The starting design is a 124-residue nanobody, and modelling cannot say with confidence how it sits on its target, a WYL domain-containing protein from Nocardioides. Nothing here comes from an experiment: every structure and every outcome is computed.

The target sequence, possibly a single domain of the protein: SGALAALREAVETATTVVITYVDNHGTRSDRVVEPVRVEGGQLVARDRRADDTRAYAVHRILDVRPAES

The starting nanobody: QVQLQESGGGLVQAGGSLRLSCAASGRTFSTYDMGWFRQAPGKEREFVAAIFSDGDFTYDADSVKGRFAISRDNAKNTVYLQMNSLKPEDTAVYYCAATDDDGLLWSPDSYDYWGQGTQVTVSS

A model of the two together, with the target as the first chain:
């Protein structure tokens, strides 16, 4: 899909993106992340503000767009 | 509240197989992401595998990839860890864990509820 392709491109180019993510309770939020890798249907990404690495289920990502420059 | 109880541990020879079960109590099991962790003597608790509440999506630690498989049965409120091609270095106490918040599923700090653990011992 387009979202998966955009995530893989962001990993290759070290591009920060904004993802729209739906949590376990159905709550939607936007997350600013630096993709590290996509593996097994999961996005591994760094949250630069928290200096932390997280794993996001790709099937829960509704949208991927570049961070504003 | 969620209460977790592991079972299925024991002594097995290298190359053998074992299936761990984690029974959960609670009506909201279906919204929980679940994980398995293990702790060998003198080492820190190590991530093994996680499964999202959706059931079809899993993530395995590199050290067990291709050998272990996590699965869940929401009708039975149970998570499983199928362990194949066991090695002596897999010897540890195995813990089941649950969370319904977002966060790193391979980090113990992301999990709110833990079982008591079940011992797995792999002999050479």

Residues are numbered sequentially along each chain, not by an antibody scheme. Every edit is to the binder, in one of its binding loops (CDR1, CDR2 or CDR3). Each variant is made from, and compared with, the best design so far, called the reference.

We begin with L104S, which swaps a CDR3 leucine for a small polar serine. Without a reliable pose, we cannot say what the leucine touches. Status of L104S: predicted affinity diminished versus the reference. The variant has no settled placement either, so contacts cannot explain the loss. Leucine stays.

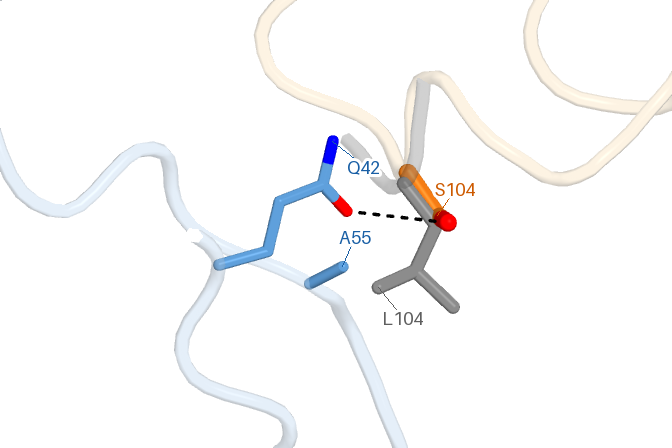
L104S near target Q42 and A55, with the old binder laid onto the new pose; in close-ups the old side chain is gray, the new one orange and target residues blue. Dashes in these pictures mark polar contacts in a single prediction; the description keeps to bonds found in a majority of the models.

D54I replaces an acidic CDR2 aspartate, whose partners are likewise unknown, with a hydrophobic isoleucine. Think of D54I as a downgrade to predicted binding. The pose remains uncertain, so it is only a guess that the charge is missed.

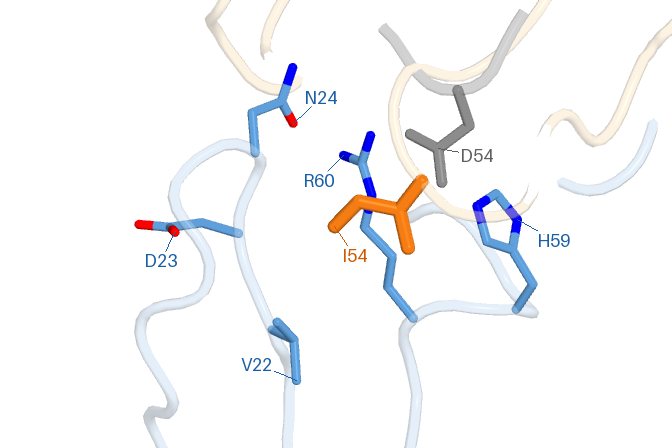
D54I with target V22, D23, N24, H59 and R60.

T31I turns a CDR1 threonine, with no assignable contacts, into isoleucine, which is similarly branched but has no hydroxyl. In the T31I variant, predicted recognition of the target is improved over the reference. A credible pose now emerges, with a backbone hydrogen bond between I31 and target N24. Such a bond does not require isoleucine, so the benefit may be indirect, perhaps through the shape of the loop. T31I is carried forward.

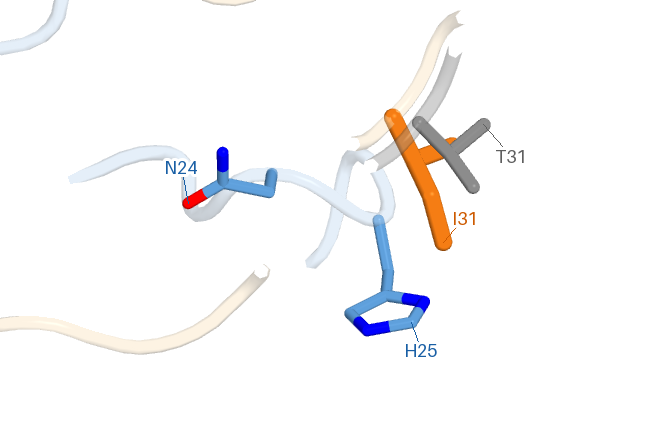
T31I beside target N24 and H25.

D33G removes the side chain of a CDR1 aspartate that hydrogen-bonds to target N24 and forms a salt bridge, a pairing of opposite charges, with target R60. The computed verdict on D33G: a large loss. The binder can no longer be placed reliably. The aspartate probably acts as an anchor, and flexible glycine may also loosen the loop. D33 is kept.

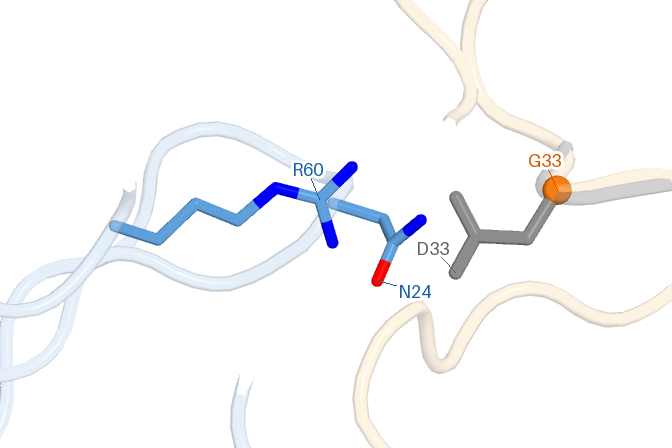
D33G, laid onto the earlier design's pose, with target N24 and R60.

D54R reverses the charge at binder position 54, where the aspartate can now be seen resting against target H59 and hydrogen-bonding to it. Status of D54R: modelled affinity lower than the reference's. The pose becomes uncertain. A long, positive side chain plausibly fits poorly beside that histidine and its positive neighbour, target R60.

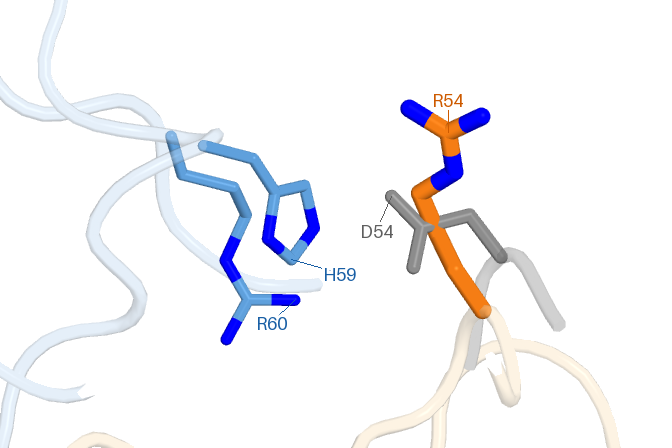
D54R with target H59 and R60.

D54W puts a bulky, neutral tryptophan in place of the same aspartate, the partner of target H59. Think of D54W as a step down in expected binding. No dependable pose results. An aromatic ring can stack on histidine in principle, but nothing here suggests that it makes up for the aspartate's hydrogen bond.

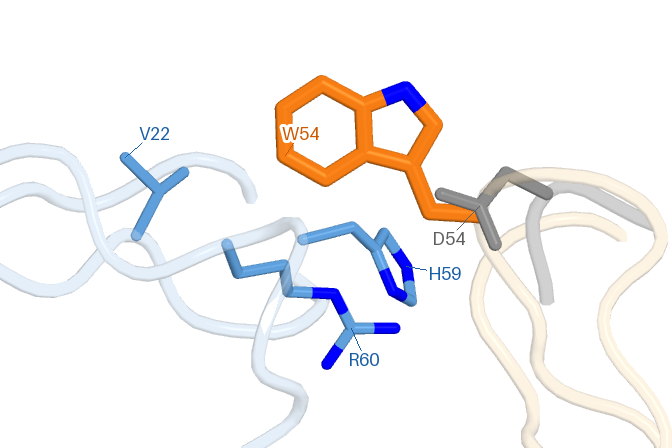
D54W with target V22, H59 and R60.

D54T offers target H59 a threonine, still small and polar, instead of that aspartate. In the D54T variant, predicted recognition is far poorer than in the reference. Again the placement is unresolved, so contacts cannot explain why the drop is so steep. With hydrophobic, positive, aromatic and small polar replacements all losing, the likely requirement is the carboxylate itself. D54 stays.

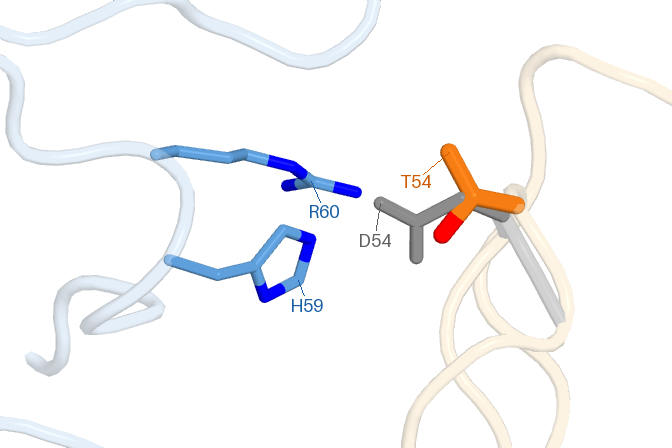
D54T with target H59 and R60.

D100N converts a CDR3 aspartate, hydrogen-bonded to target H25, into its neutral amide. The predicted verdict on D100N: a loss. The model no longer settles on a pose. Because asparagine is nearly the same shape, the result points to the negative charge, or the carboxylate's strength as a hydrogen-bond acceptor. The reference is unchanged.

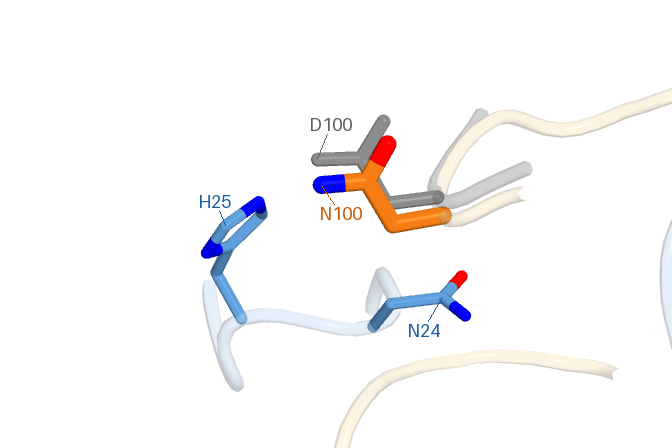
D100N beside target N24 and H25.

F57Y adds a hydroxyl to a CDR2 phenylalanine that lies against target H59. Status of F57Y: predicted affinity improved over the reference. The tyrosine lies against the same histidine and shows no new hydrogen bond, so the contacts leave the gain unexplained. A more polar ring may simply suit these surroundings. F57Y joins T31I in the reference.

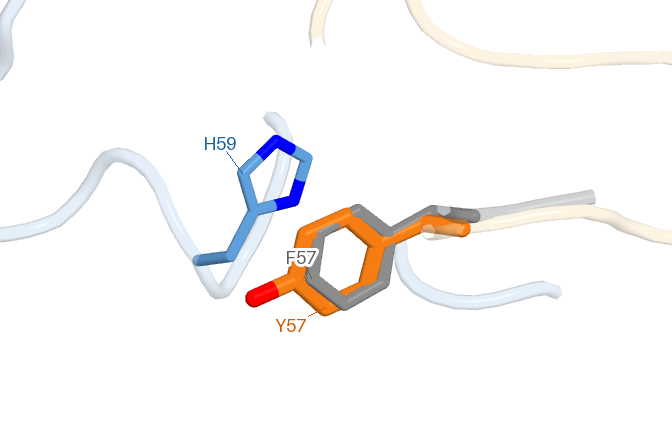
F57Y beside target H59.

T99S removes a methyl group from a CDR3 threonine that only grazes target N24. Think of T99S as a major downgrade to modelled binding. Serine grazes N24 too, but the neighbouring binder residue D100 loses its hydrogen bond to target H25. Threonine may therefore hold the loop in position, which would let it matter greatly while touching little. It is retained.

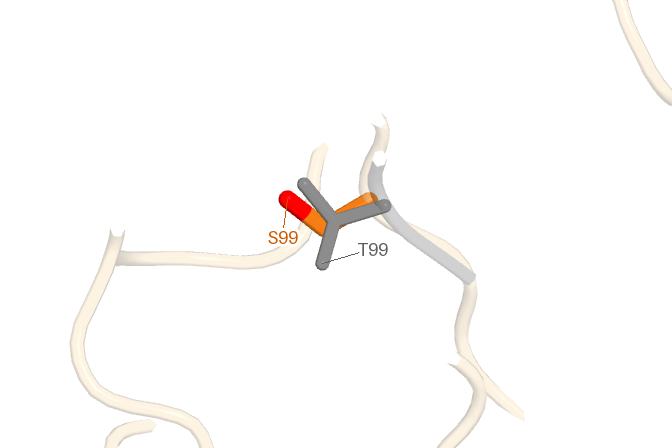
T99S, with no target residue close enough to be drawn.

W106Y exchanges a CDR3 tryptophan, which presses against target E39 and V44, for the smaller tyrosine. In the W106Y variant, computed recognition of the target is poorer than in the reference. Tyrosine keeps the E39 contact and gains a hydrogen bond to target R37, but gives up V44. The broad ring's nonpolar contact seems worth more than the new bond, which must compete with water. Tryptophan stays.

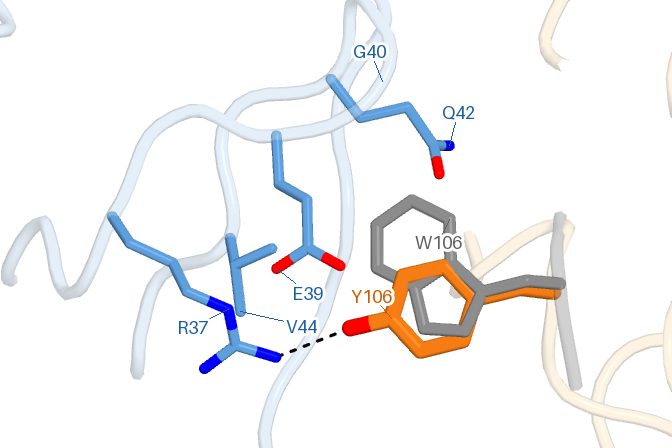
W106Y among target R37, E39, G40, Q42 and V44.

L104P introduces proline at the CDR3 leucine, which in the current reference nestles against target V44 and A55. The computed verdict on L104P: a large gain. Proline keeps only the A55 contact, so extra packing is not the explanation. Its ring restricts the backbone and may hold the loop in a shape ready to bind. That would fit the earlier loss with serine, which offers neither this rigidity nor leucine's nonpolar surface, although serine was tried in the starting design. The reference now carries T31I, F57Y and L104P.

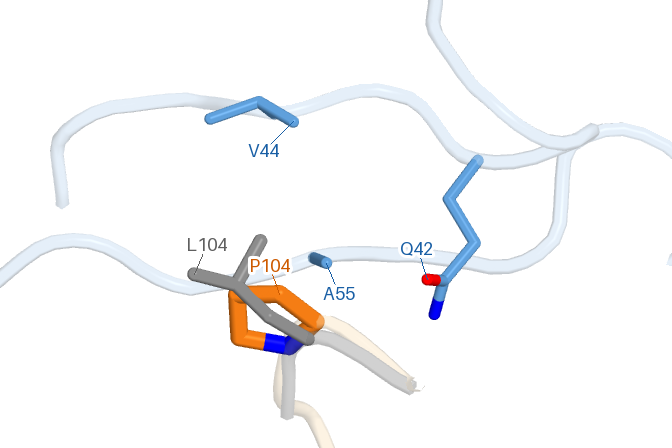
L104P with target Q42, V44 and A55.

S53N places asparagine at a CDR2 serine that hydrogen-bonds to target R60. Status of S53N: predicted affinity roughly retained. Asparagine keeps that bond, and binder D102 gains a backbone-to-backbone hydrogen bond with target A55. Meanwhile, binder D54 loses the salt bridge it makes to R60 in the reference, and binder D100 stops leaning on target N24. These changes may cancel out, and the edit is not adopted.

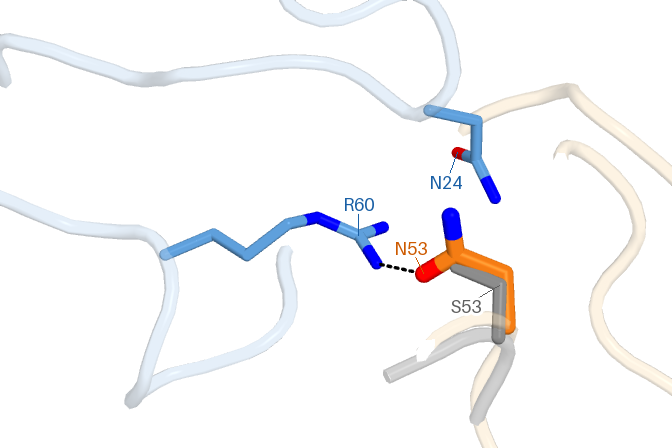
S53N with target N24 and R60.

T99L substitutes a larger, wholly nonpolar leucine for the threonine that brushes target N24. Think of T99L as a severe downgrade to predicted binding. Leucine also makes only slight contact, while binder D100 loses both its packing against N24 and its hydrogen bond to target H25. Since a smaller and a larger residue each disturb D100, threonine's particular shape probably supports that neighbour. T99 stays.

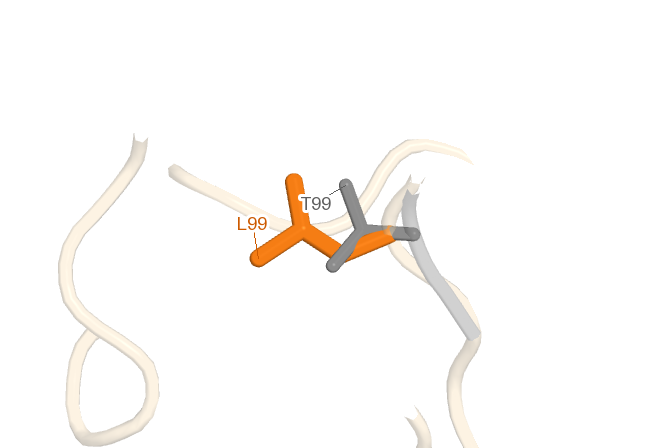
T99L, with no target residue near enough to show.

D109S takes the charge from a CDR3 aspartate that has no consistent contact with the target. In the D109S variant, expected recognition is about equal to that of the reference. Serine finds no lasting partner either, and the edit is left behind. This suggests that the aspartates tested earlier matter through their specific partners more than through the binder's overall charge.

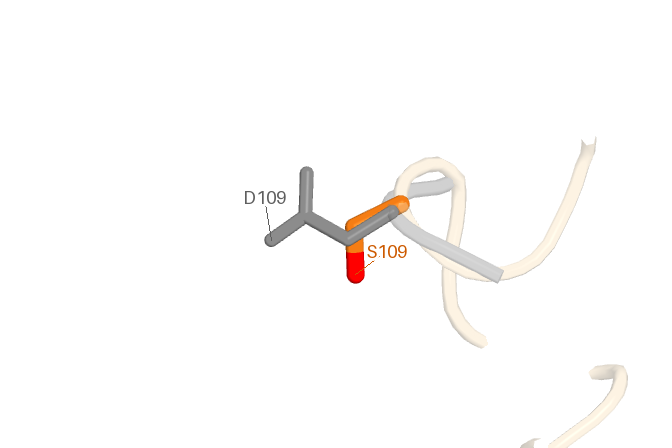
D109S, with no target residue within drawing distance.

Y59W installs tryptophan at a CDR2 tyrosine that hydrogen-bonds to target E39 and rests on target G40. The modelled verdict on Y59W: a loss. Tryptophan still covers G40, but the bond to E39 is gone. The tyrosine hydroxyl probably reaches the glutamate in a way that tryptophan's ring NH cannot, and tyrosine is kept.

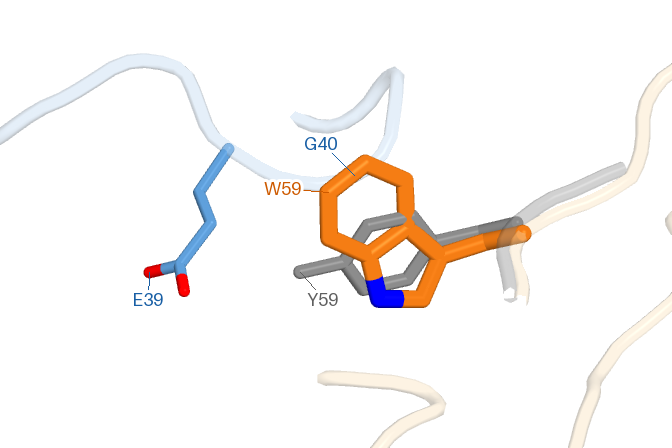
Y59W beside target E39 and G40.

S53A strips the hydroxyl from the CDR2 serine that bonds to target R60. Status of S53A: computed affinity essentially level with the reference. Alanine only skims target N24 and R60, but binder D54 now packs against R60, and binder D102 gains the backbone-to-backbone bond with target A55. The serine's hydrogen bond appears dispensable, perhaps because other contacts adjust. The reference stands.

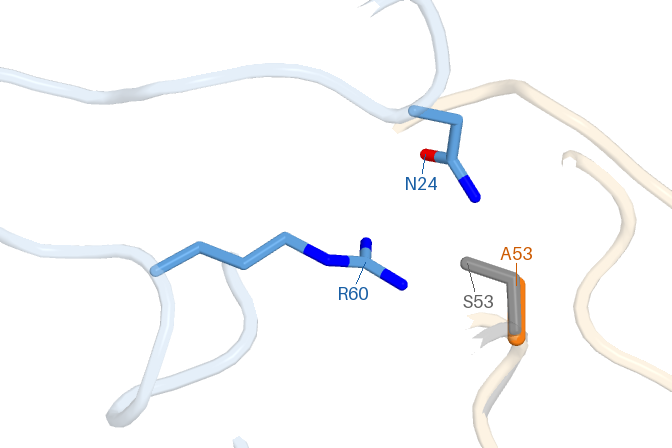
S53A with target N24 and R60.

I31Y brings an aromatic ring to CDR1, where isoleucine has a backbone hydrogen bond with target N24. Think of I31Y as a neutral edit for predicted binding. Tyrosine preserves that bond and also leans on target H25, with no evident net benefit. The position seems to accept bulky side chains of different shapes, and isoleucine remains.

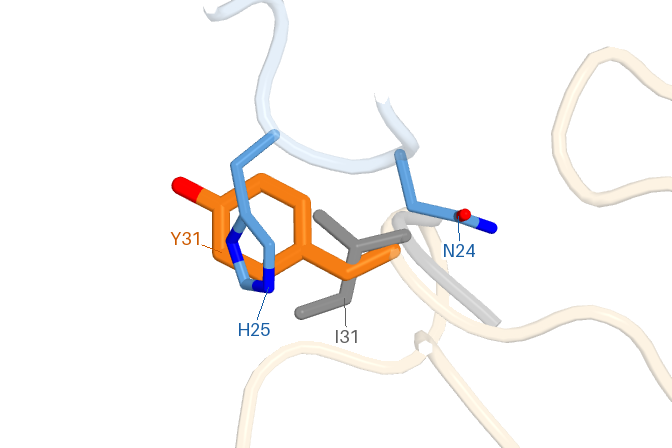
I31Y beside target N24 and H25.

F52Y adds a hydroxyl to a CDR2 phenylalanine that sits against target Q42, A57 and H59. In the F52Y variant, predicted recognition is much poorer than in the reference. The ring keeps those contacts and even adds a hydrogen bond to Q42, but binder D102 loses its packing against target Y56. The site may be too snug to take a hydroxyl without shifting the interface. The same chemical change helps at binder position 57, so judge a substitution by its surroundings.

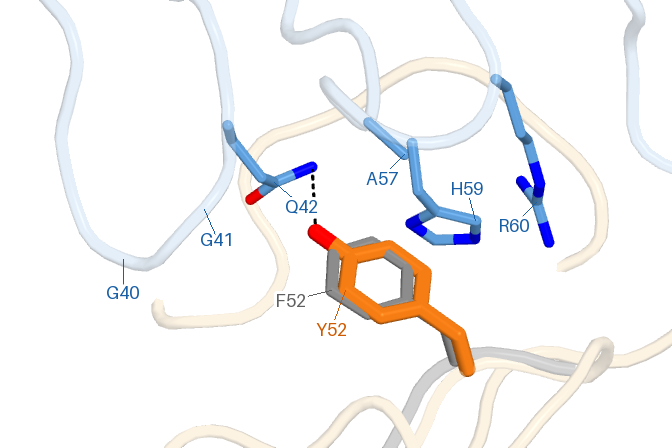
F52Y among target G40, G41, Q42, A57, H59 and R60.

The best design overall carries T31I, F57Y and L104P. It is predicted to bind far better than the starting nanobody, and its interface is modelled with confidence.

Its sequence: QVQLQESGGGLVQAGGSLRLSCAASGRTFSIYDMGWFRQAPGKEREFVAAIFSDGDYTYDADSVKGRFAISRDNAKNTVYLQMNSLKPEDTAVYYCAATDDDGPLWSPDSYDYWGQGTQVTVSS

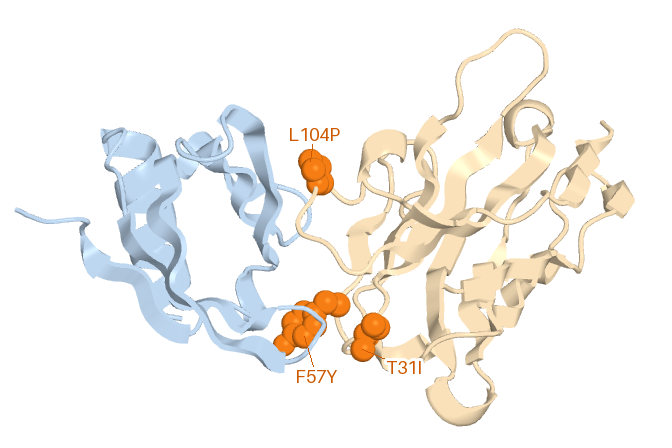
The whole final complex, with the target pale blue, the binder pale orange and side chains that differ from the start as orange spheres.

Against this target, the predictions favor well-placed acidic side chains. Binder D33 engages target N24 and R60, binder D54 engages target H59 and R60, and binder D100 engages target N24 and H25, apparently supported by the binder's T99. Every replacement tried at these binder positions lowers predicted binding. Binder D102 forms a salt bridge with target R31 and touches target Y56, though no variant edits it.

The predictions also favor particular aromatic rings on the binder: phenylalanine at 52 against target Q42, A57 and H59, tyrosine at 57 against target H59, tyrosine at 59 to reach target E39, and tryptophan at 106 to cover target E39 and V44. Proline is preferred at 104, against target A55, flanked by binder G103 and L105, both untested, which make backbone hydrogen bonds to target Q42. Isoleucine or tyrosine serves at binder position 31, while 53 and 109 tolerate the changes tried.

The edits to avoid, on these predictions, are those that remove the anchoring carboxylates, resize binder T99, put serine at 104, or swap the rings at 52, 59 and 106. A new hydrogen bond is not enough reason to accept an edit here, especially when existing packing is lost along with it.